# Fitting a minibinder to the surface of YjcQ

The site on the YjcQ protein posed a problem of mixed chemistry. Its helices and loops placed aromatic and aliphatic side chains among many acidic ones. Nonpolar groups generally benefit from being covered, whereas charges and backbone amides give up water at a cost unless they find new partners.

Target sequence: MEVRTMAKDDMFKIIYCILKELYECMKQGVNVNKEDISYERFGIPYSYWLDIIIQMQEKGFINGVRCRMTKGTGRIVNYDEIGITFDGVEYLEENSVMKKVRETLKDIKDIVPRL

Starting minibinder, 76 residues: QEEIDLEAMSLEELIRLAMRYFRRFQRGGGFGYRFRFDPAEMERFYRRMQRRRPRWLRRFLRPILRNLLRRAAEQQ

Co-folded model of the target and the binder:
């Protein structure tokens, strides 16, 4: 039995991967492939992923996401125009947790474009 | 026209050039790419960058400017 002891670190790894992918797309002048940042890609529940996306946008790190609540279901997301903000770039480059995540990620080619 | 040498430019010059070209290409184009930046947000960001001059800023600006300059040249 393997006990997950890094749930908080898993969240920040997901945040890093989303920001990094959007950052690389911004530099290349292309829109992100949504499958590269999907909840399925990270192997997490949709509701957890959605909360991360909402929090990132509320903090001003990303934009272009629409959410709404409907009776019996907790949302619908339109994010065709999702993008990183300048504050998001600054967070990705300067935040101490983001720096630690960058150092610990070994195989990020599938999610984060290589440099 | 003018030759632009990104490696020779000061950080301040890179910031000003980036502001100019981001505004020009803010809506995206034939690549399906779209930037959605509030002009006030851009101005605040670049003012902070001029003051703080972080080491990563050149690493951020040069690739973006190469891409934007290439796209601008394609329109001529």

All structures and binding outcomes here were computed, and none was measured in an experiment.

The starting binder met the target mainly through its second and third helices and the loop preceding helix 2. Each candidate carried replacements made in the parent, meaning the best design up to that point.

## F37H/R52L

When edited by F37H/R52L, the binder was predicted to bind far less strongly. In the parent, loop residue Phe37 lay against the target's Met26 and Phe86, while Arg52 in helix 2 formed salt bridges with target Glu90 and Glu94. The candidate had no reliable bound structure. A more polar ring and a missing positive charge were both plausible costs, but they could not be separated.

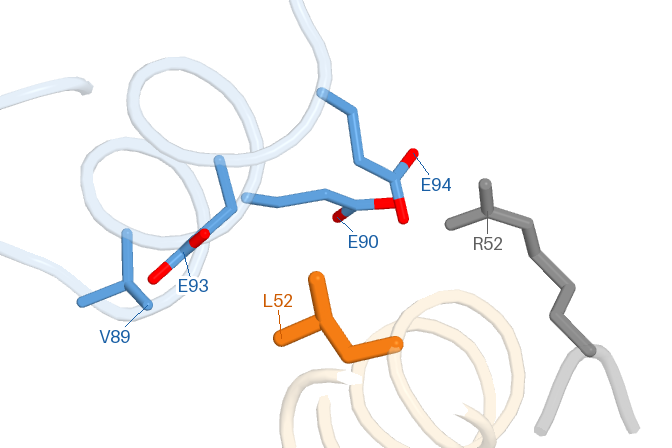
R52L laid onto the parent's pose, with the old side chain in gray, the new one in orange, and target Val89, Glu90, Glu93 and Glu94 in blue. Only one of the repeated predictions is pictured each time, with dashes for its possible hydrogen bonds; the text goes by what most predictions agree on, which may be fewer bonds.

## F37A/Y46V/R59Y

Modelled engagement by the F37A/Y46V/R59Y candidate persisted about unchanged, and the parent was retained. Ala37 still touched target Phe86 but no longer reached Met26. Val46 in helix 2 gave up the tyrosine's contact with Phe86, and Tyr59 in helix 3 traded a salt bridge to target Glu93 for a glancing contact with Lys27. None of the original side chains appeared indispensable, at least in this combination.

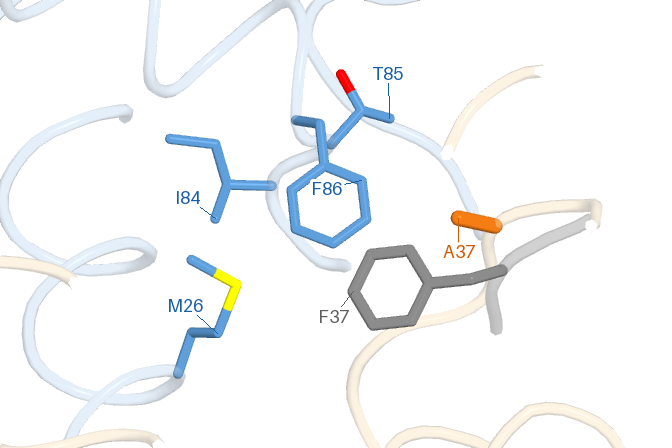
F37A with target Met26, Ile84, Thr85 and Phe86.

## R34L/R52H

For R34L/R52H, the computed result was a large loss of binding relative to the parent. The loop's Arg34 had paired with target Glu81, and Arg52 with target Glu90 and Glu94. No dependable pose emerged. Since leucine is uncharged and histidine mostly neutral, the binder may have lost charge complementarity with these acids.

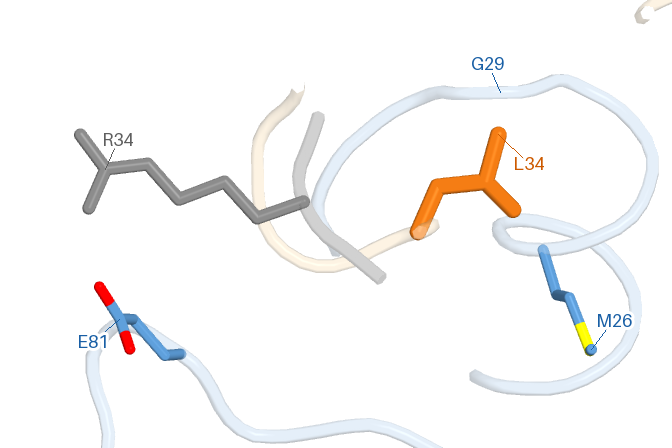
R34L superimposed on the parent's pose, with target Met26, Gly29 and Glu81.

## F45M/F60L

With F45M/F60L, the binder was expected to hold the target much less strongly. Phe45 in helix 2 had rested on target Phe86, and Phe60 in helix 3 had covered target Tyr23, Met26, Phe86 and Val89. The candidate could not be placed with confidence. Both replacements were nonpolar, suggesting that this patch needed aromatic size or shape as well as hydrophobicity.

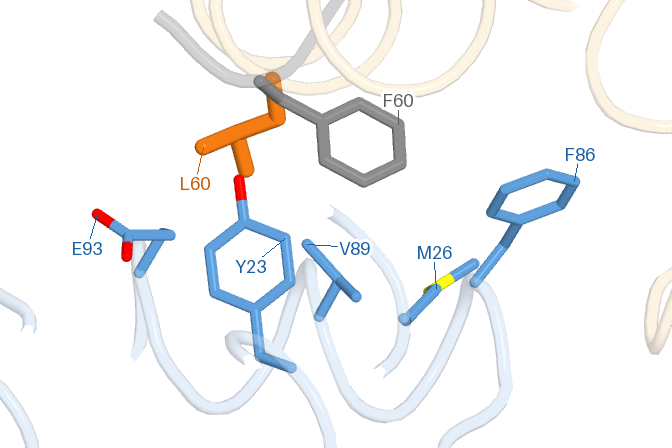
F60L with target Tyr23, Met26, Phe86, Val89 and Glu93.

## Y33F/N67D

Predicted engagement by Y33F/N67D waned sharply. The loop's Tyr33 had lain across target Met26, Gly29 and Val30, while Asn67 in helix 3 only brushed target Lys27, Gln28 and Gly29. The replacements removed a hydroxyl and added a negative charge with little change in shape. The old contacts did not explain so large an effect, and the new ones were undetermined.

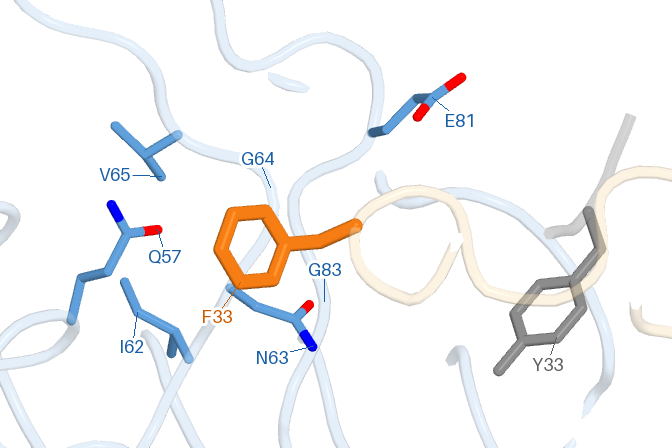
Y33F laid onto the parent's pose, with target residues including Asn63, Gly64 and Glu81.

## F37H/Y46E

Binding computed for F37H/Y46E showed a large loss against the parent. The binder's Phe37 and Tyr46 had both touched target Phe86, and the candidate found no trustworthy pose. Alanine and valine had been tolerated at these positions, so added polarity or charge near that ring was a likelier explanation than lost bulk.

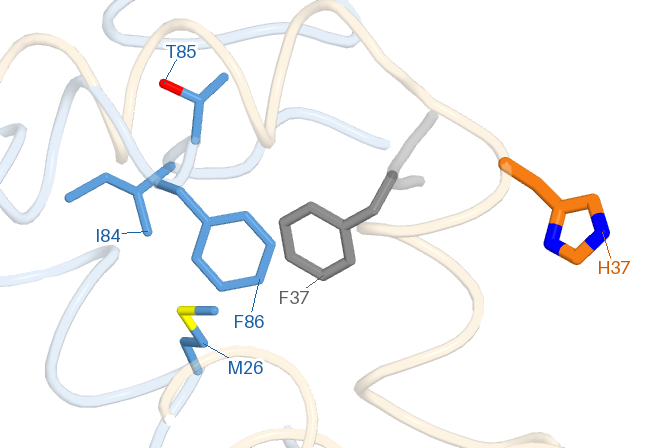
F37H overlaid on the parent's pose, with target Met26, Ile84, Thr85 and Phe86.

## Y33R/F37Q/R59K

Once given Y33R/F37Q/R59K, the binder was predicted to bind far more weakly. The loop lost the rings of Tyr33 and Phe37, both neighbours of target Met26, and no bound arrangement was reliable. Lys59 kept the charge with which arginine had paired with target Glu93. Suspicion therefore fell on the polar loop replacements, although neither was tested alone.

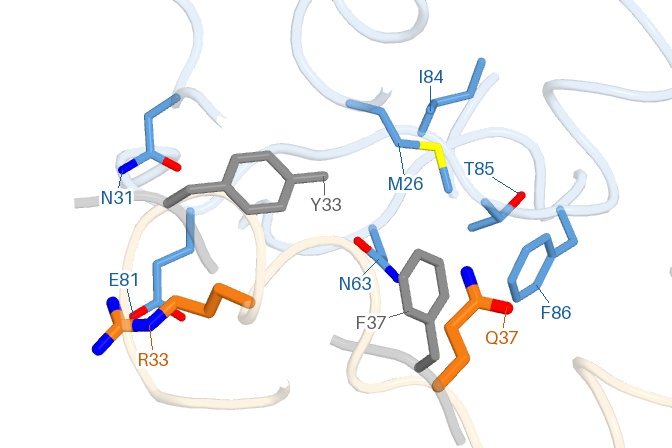
Y33R and F37Q laid onto the parent's pose, with target residues including Met26, Asn31, Glu81 and Phe86.

## I15M/F35Y/R36N

Modelled engagement by I15M/F35Y/R36N intensified, and this candidate became the parent. In the loop, Tyr35 preserved the phenylalanine's packing against target Met26 and added a hydrogen bond to that residue's backbone. Asn36 kept a backbone hydrogen bond to target Asn63 but surrendered the arginine's packing and salt bridge with Glu81. The binder's Tyr46 also left target Phe86.

Position 15 in helix 1 had no lasting target contact before or after. Adding a hydrogen-bonding hydroxyl while keeping the ring was a plausible source of the gain, but the credit belonged to the set.

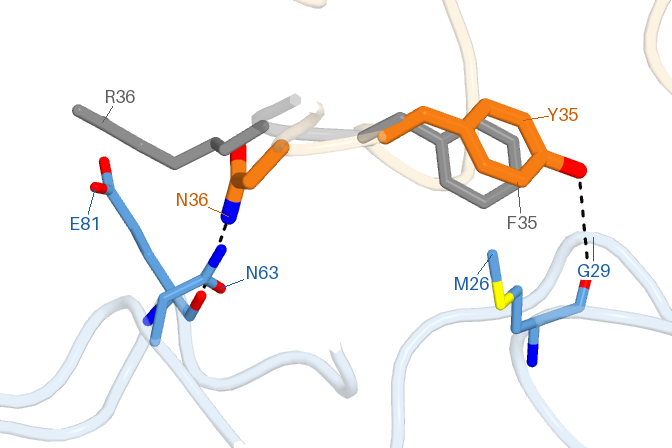
F35Y and R36N with target Met26, Gly29, Asn63 and Glu81.

## P63E/L69K

For P63E/L69K, the predicted result was a gain in binding, and both replacements were carried forward. Pro63 in helix 3 had simply rested against target Lys27. Glu63 kept that contact and added a salt bridge, which may have outweighed its closeness to the like charge of target Glu24. Removing proline could also have steadied the helix. Position 69 made no steady target contact as either residue, though a contribution from it could not be excluded.

Elsewhere, the binder's Phe22 reached target Met26 as Phe37 left it, and Arg52 lost its bridge to target Glu94. In this new parent, Tyr35 directed its hydrogen bond to the backbone of target Ile84.

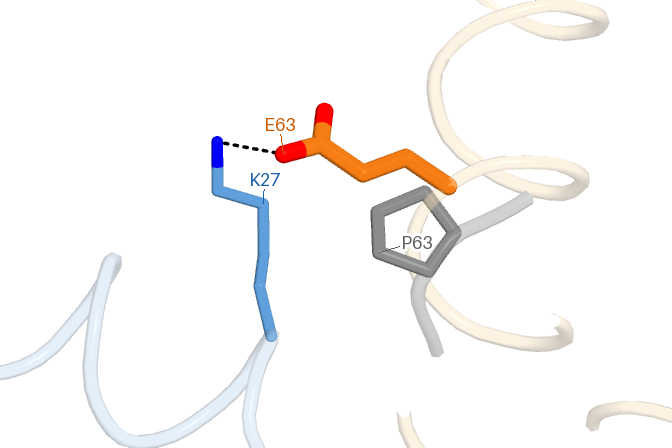
P63E with target Lys27.

## P39A/R52K/F60L

Edited by P39A/R52K/F60L, the binder was expected to bind much less strongly. Position 39 in helix 2 stayed off the target, and Lys52 kept the bridge to target Glu90 while adding one to Glu94. Leu60 remained on target Tyr23 but exchanged Phe86 and Val89 for Met26 and Lys27. With the charge pairing intact, this altered packing seemed the likeliest cost.

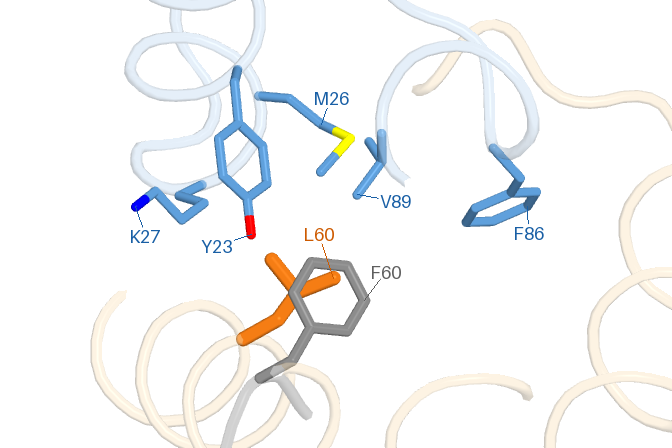
F60L with target Tyr23, Met26, Lys27, Phe86 and Val89.

## E41M/R48K/F60W

Computed engagement by E41M/R48K/F60W waned. Glu41 in helix 2 had hydrogen-bonded to target Thr85 and the backbone of Phe86 and Asp87, whereas Met41 offered only packing. Lys48 kept the arginine's bridge to target Glu90 but lost the one to Asp87. Trp60 retained the phenylalanine's partners and also reached target Met26 and Lys27. Broader packing may have failed to repay the lost polar bonds, or the larger ring may itself have fitted poorly.

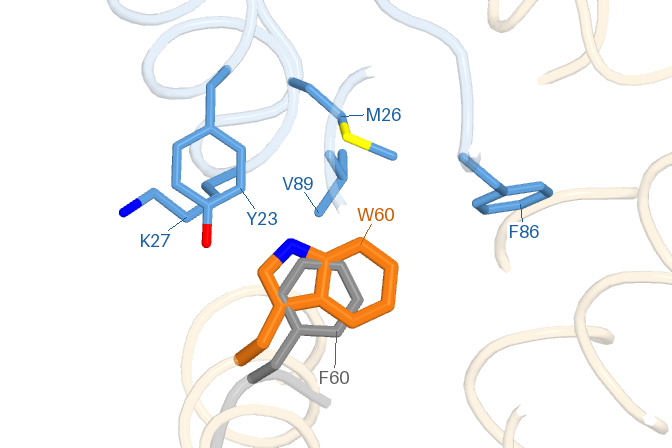
F60W with target Tyr23, Met26, Lys27, Phe86 and Val89.

## F31P/R71Q/A73R

Binding modelled for F31P/R71Q/A73R fell far below that of the parent. Arg71 in helix 3 had lain against target Val30 and hydrogen-bonded to the backbone of target Gly29. The shorter Gln71 bonded to the backbone of target Gln28 instead. Pro31 lost the phenylalanine's faint touch on target Gly29, and position 73 remained out of contact. These modest changes explained the size of the loss poorly, although proline might also have constrained the loop.

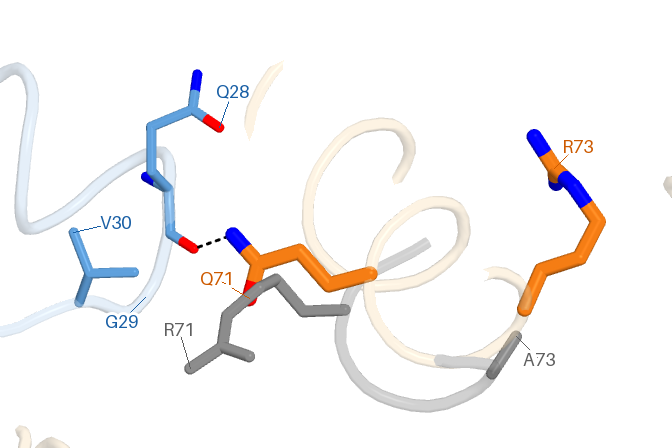
R71Q and A73R with target Gln28, Gly29 and Val30.

## G29E/A40E

With G29E/A40E, the binder was predicted to bind about as strongly as before, and the parent stayed. Neither its loop position 29 nor position 40 in helix 2 held a target contact before or after, though Arg34 gained packing against target Glu81. Extra negative charge was apparently tolerable at these positions outside the interface.

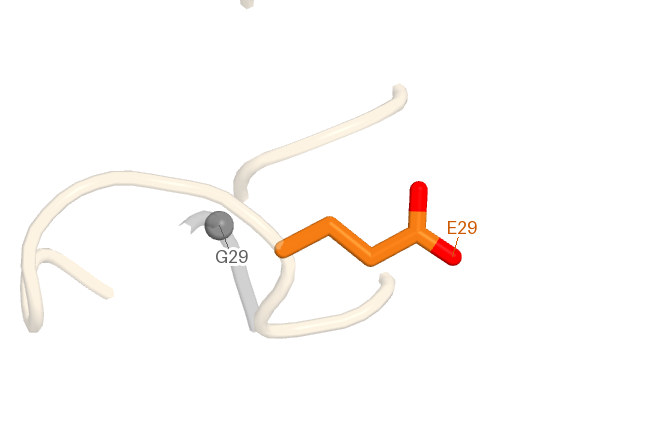
G29E in the binder, with no target residue near enough to be drawn.

## Y35A/E63D/L68M

Predicted engagement by Y35A/E63D/L68M dropped steeply. Tyr35 had packed against target Met26 and Phe86 and bonded to the Ile84 backbone, and alanine did none of this. Asp63 preserved the salt bridge to target Lys27, while Met68 in helix 3 lost only a marginal contact with target Gly29. Removal of the tyrosine was thus the most plausible cause, though it was not isolated.

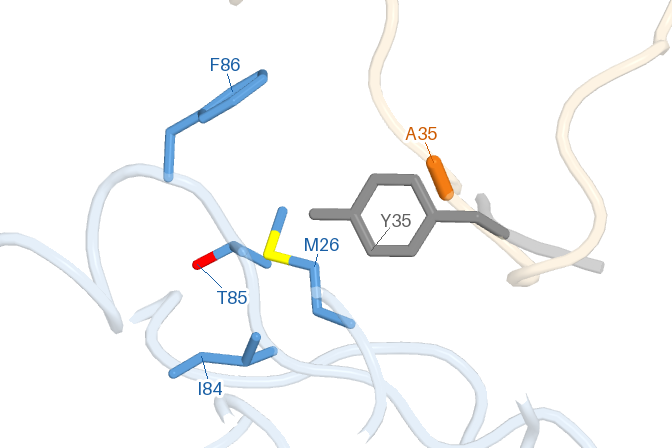
Y35A with target Met26, Ile84, Thr85 and Phe86.

## F31P/F60L/N67S

For F31P/F60L/N67S, the computed outcome was a large loss of binding. Pro31 again made no lasting contact, and Leu60 again let go of target Phe86 and Val89. The parent's Asn67 had packed against target Lys27 and Gln28 and bonded to the Lys27 backbone. Ser67 bonded to both residues' backbones but lost the packing on Lys27. Any of the replacements could have contributed.

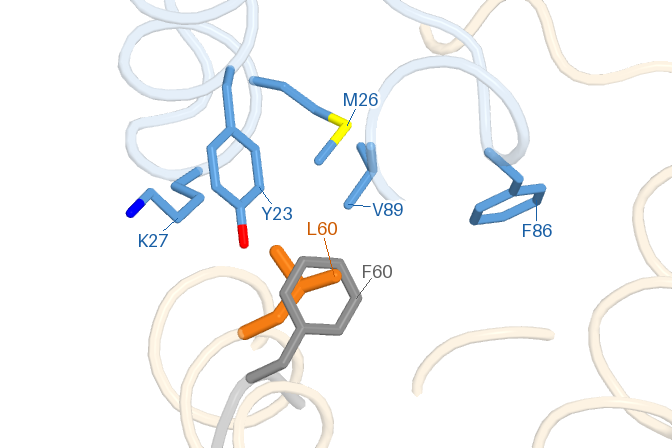
F60L beside target Tyr23, Met26, Lys27, Phe86 and Val89.

## F60L/I64L

After F60L/I64L, the binder was expected to hold the target far more weakly. Leu60 touched only target Tyr23 and Lys27. One helical turn away, Leu64 kept the isoleucine's contact with target Lys27 and added Met26, which apparently did not make up for the missing ring. In the loop, Arg34 also lost its bridge to target Glu81.

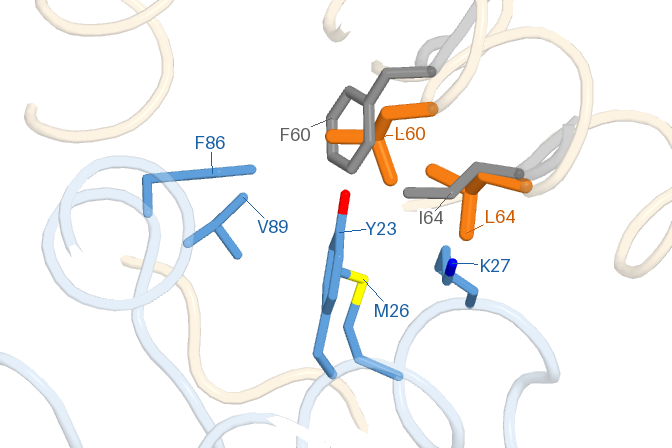
F60L and I64L with target Tyr23, Met26, Lys27, Phe86 and Val89.

## Q1E/N67S

Modelled engagement by Q1E/N67S waned greatly. The binder's first residue had no steady target contact in either form, which pointed toward Ser67. Serine again gained a bond to the backbone of target Gln28 while losing packing on Lys27.

Farther away, the binder's Phe22 left target Met26, Gly32 lost its backbone bond to target Asn31, and Tyr35 switched its hydrogen bond from target Ile84 to Met26. The shorter side chain may have shifted how the whole binder sat.

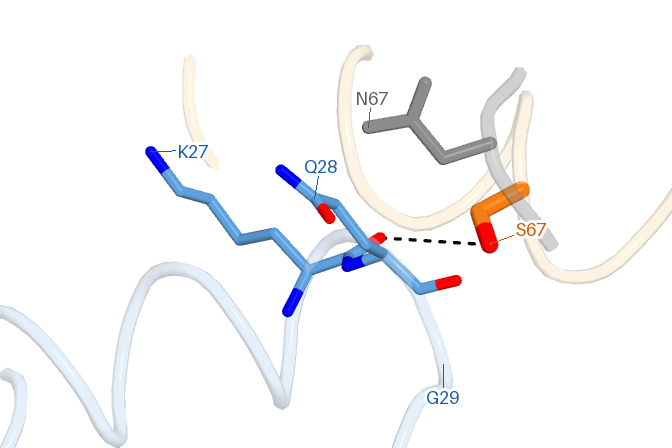
N67S with target Lys27, Gln28 and Gly29.

## I64L/N67S

Binding predicted for I64L/N67S showed a large loss relative to the parent. Where Ile64 had packed against target Lys27, Leu64 merely grazed Met26 and Lys27. Ser67 behaved as before, and the same distant changes appeared at the binder's Phe22, Gly32 and Tyr35. Their recurrence suggested that an extra local hydrogen bond was a poor trade for the fit that asparagine supported.

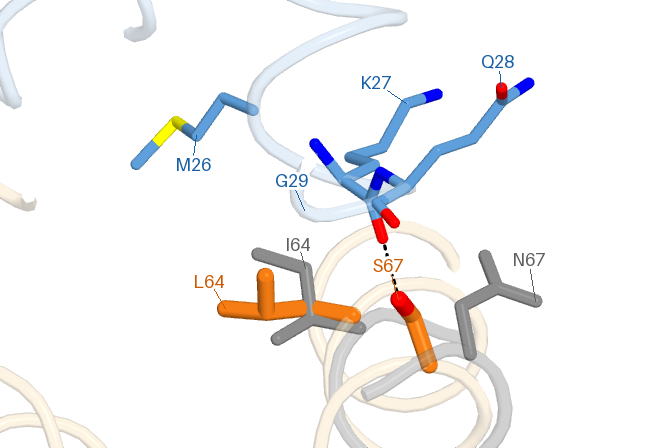
N67S and I64L with target Met26, Lys27, Gln28 and Gly29.

## The design carrying I15M/F35Y/R36N/P63E/L69K

The best design combined I15M/F35Y/R36N with P63E/L69K. It was predicted to bind far better than the starting binder, and its interface was modelled with confidence.

Final sequence: QEEIDLEAMSLEELMRLAMRYFRRFQRGGGFGYRYNFDPAEMERFYRRMQRRRPRWLRRFLREILRNLKRRAAEQQ

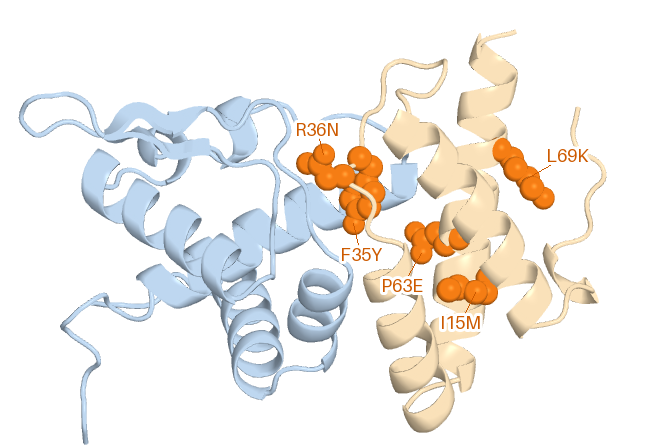
The final complex, with the target in pale blue, the binder in pale orange, and side chains that differ from the start as orange spheres.

The predictions favored aromatic cover for the target's Tyr23, Met26, Phe86 and Val89, supplied chiefly by the binder's Phe22, Tyr35, Phe45 and Phe60. Tyrosine at 35 combined packing with a hydrogen bond to the target backbone. Phenylalanine at 60 reached target Phe86 and Val89, which leucine did not.

Around this core, the favored designs matched polar groups to specific partners. The binder's Arg34 met target Glu81, its Arg48, Arg52 and Arg53 faced the acidic stretch of Asp87, Glu90 and Glu94, and its Glu63 paired with target Lys27. The binder's Glu41, Asn67 and Arg71 each joined packing with hydrogen bonding to the target backbone.

Because replacements came in groups, the warnings remained inferences. The predictions argued against leucine at binder position 60, alanine at 35, serine or aspartate at 67, polar side chains at 37, and removal of the arginines at 34 and 52. They favored keeping the aromatic core intact and adding polar groups where the target offered a partner and the surrounding fit was preserved.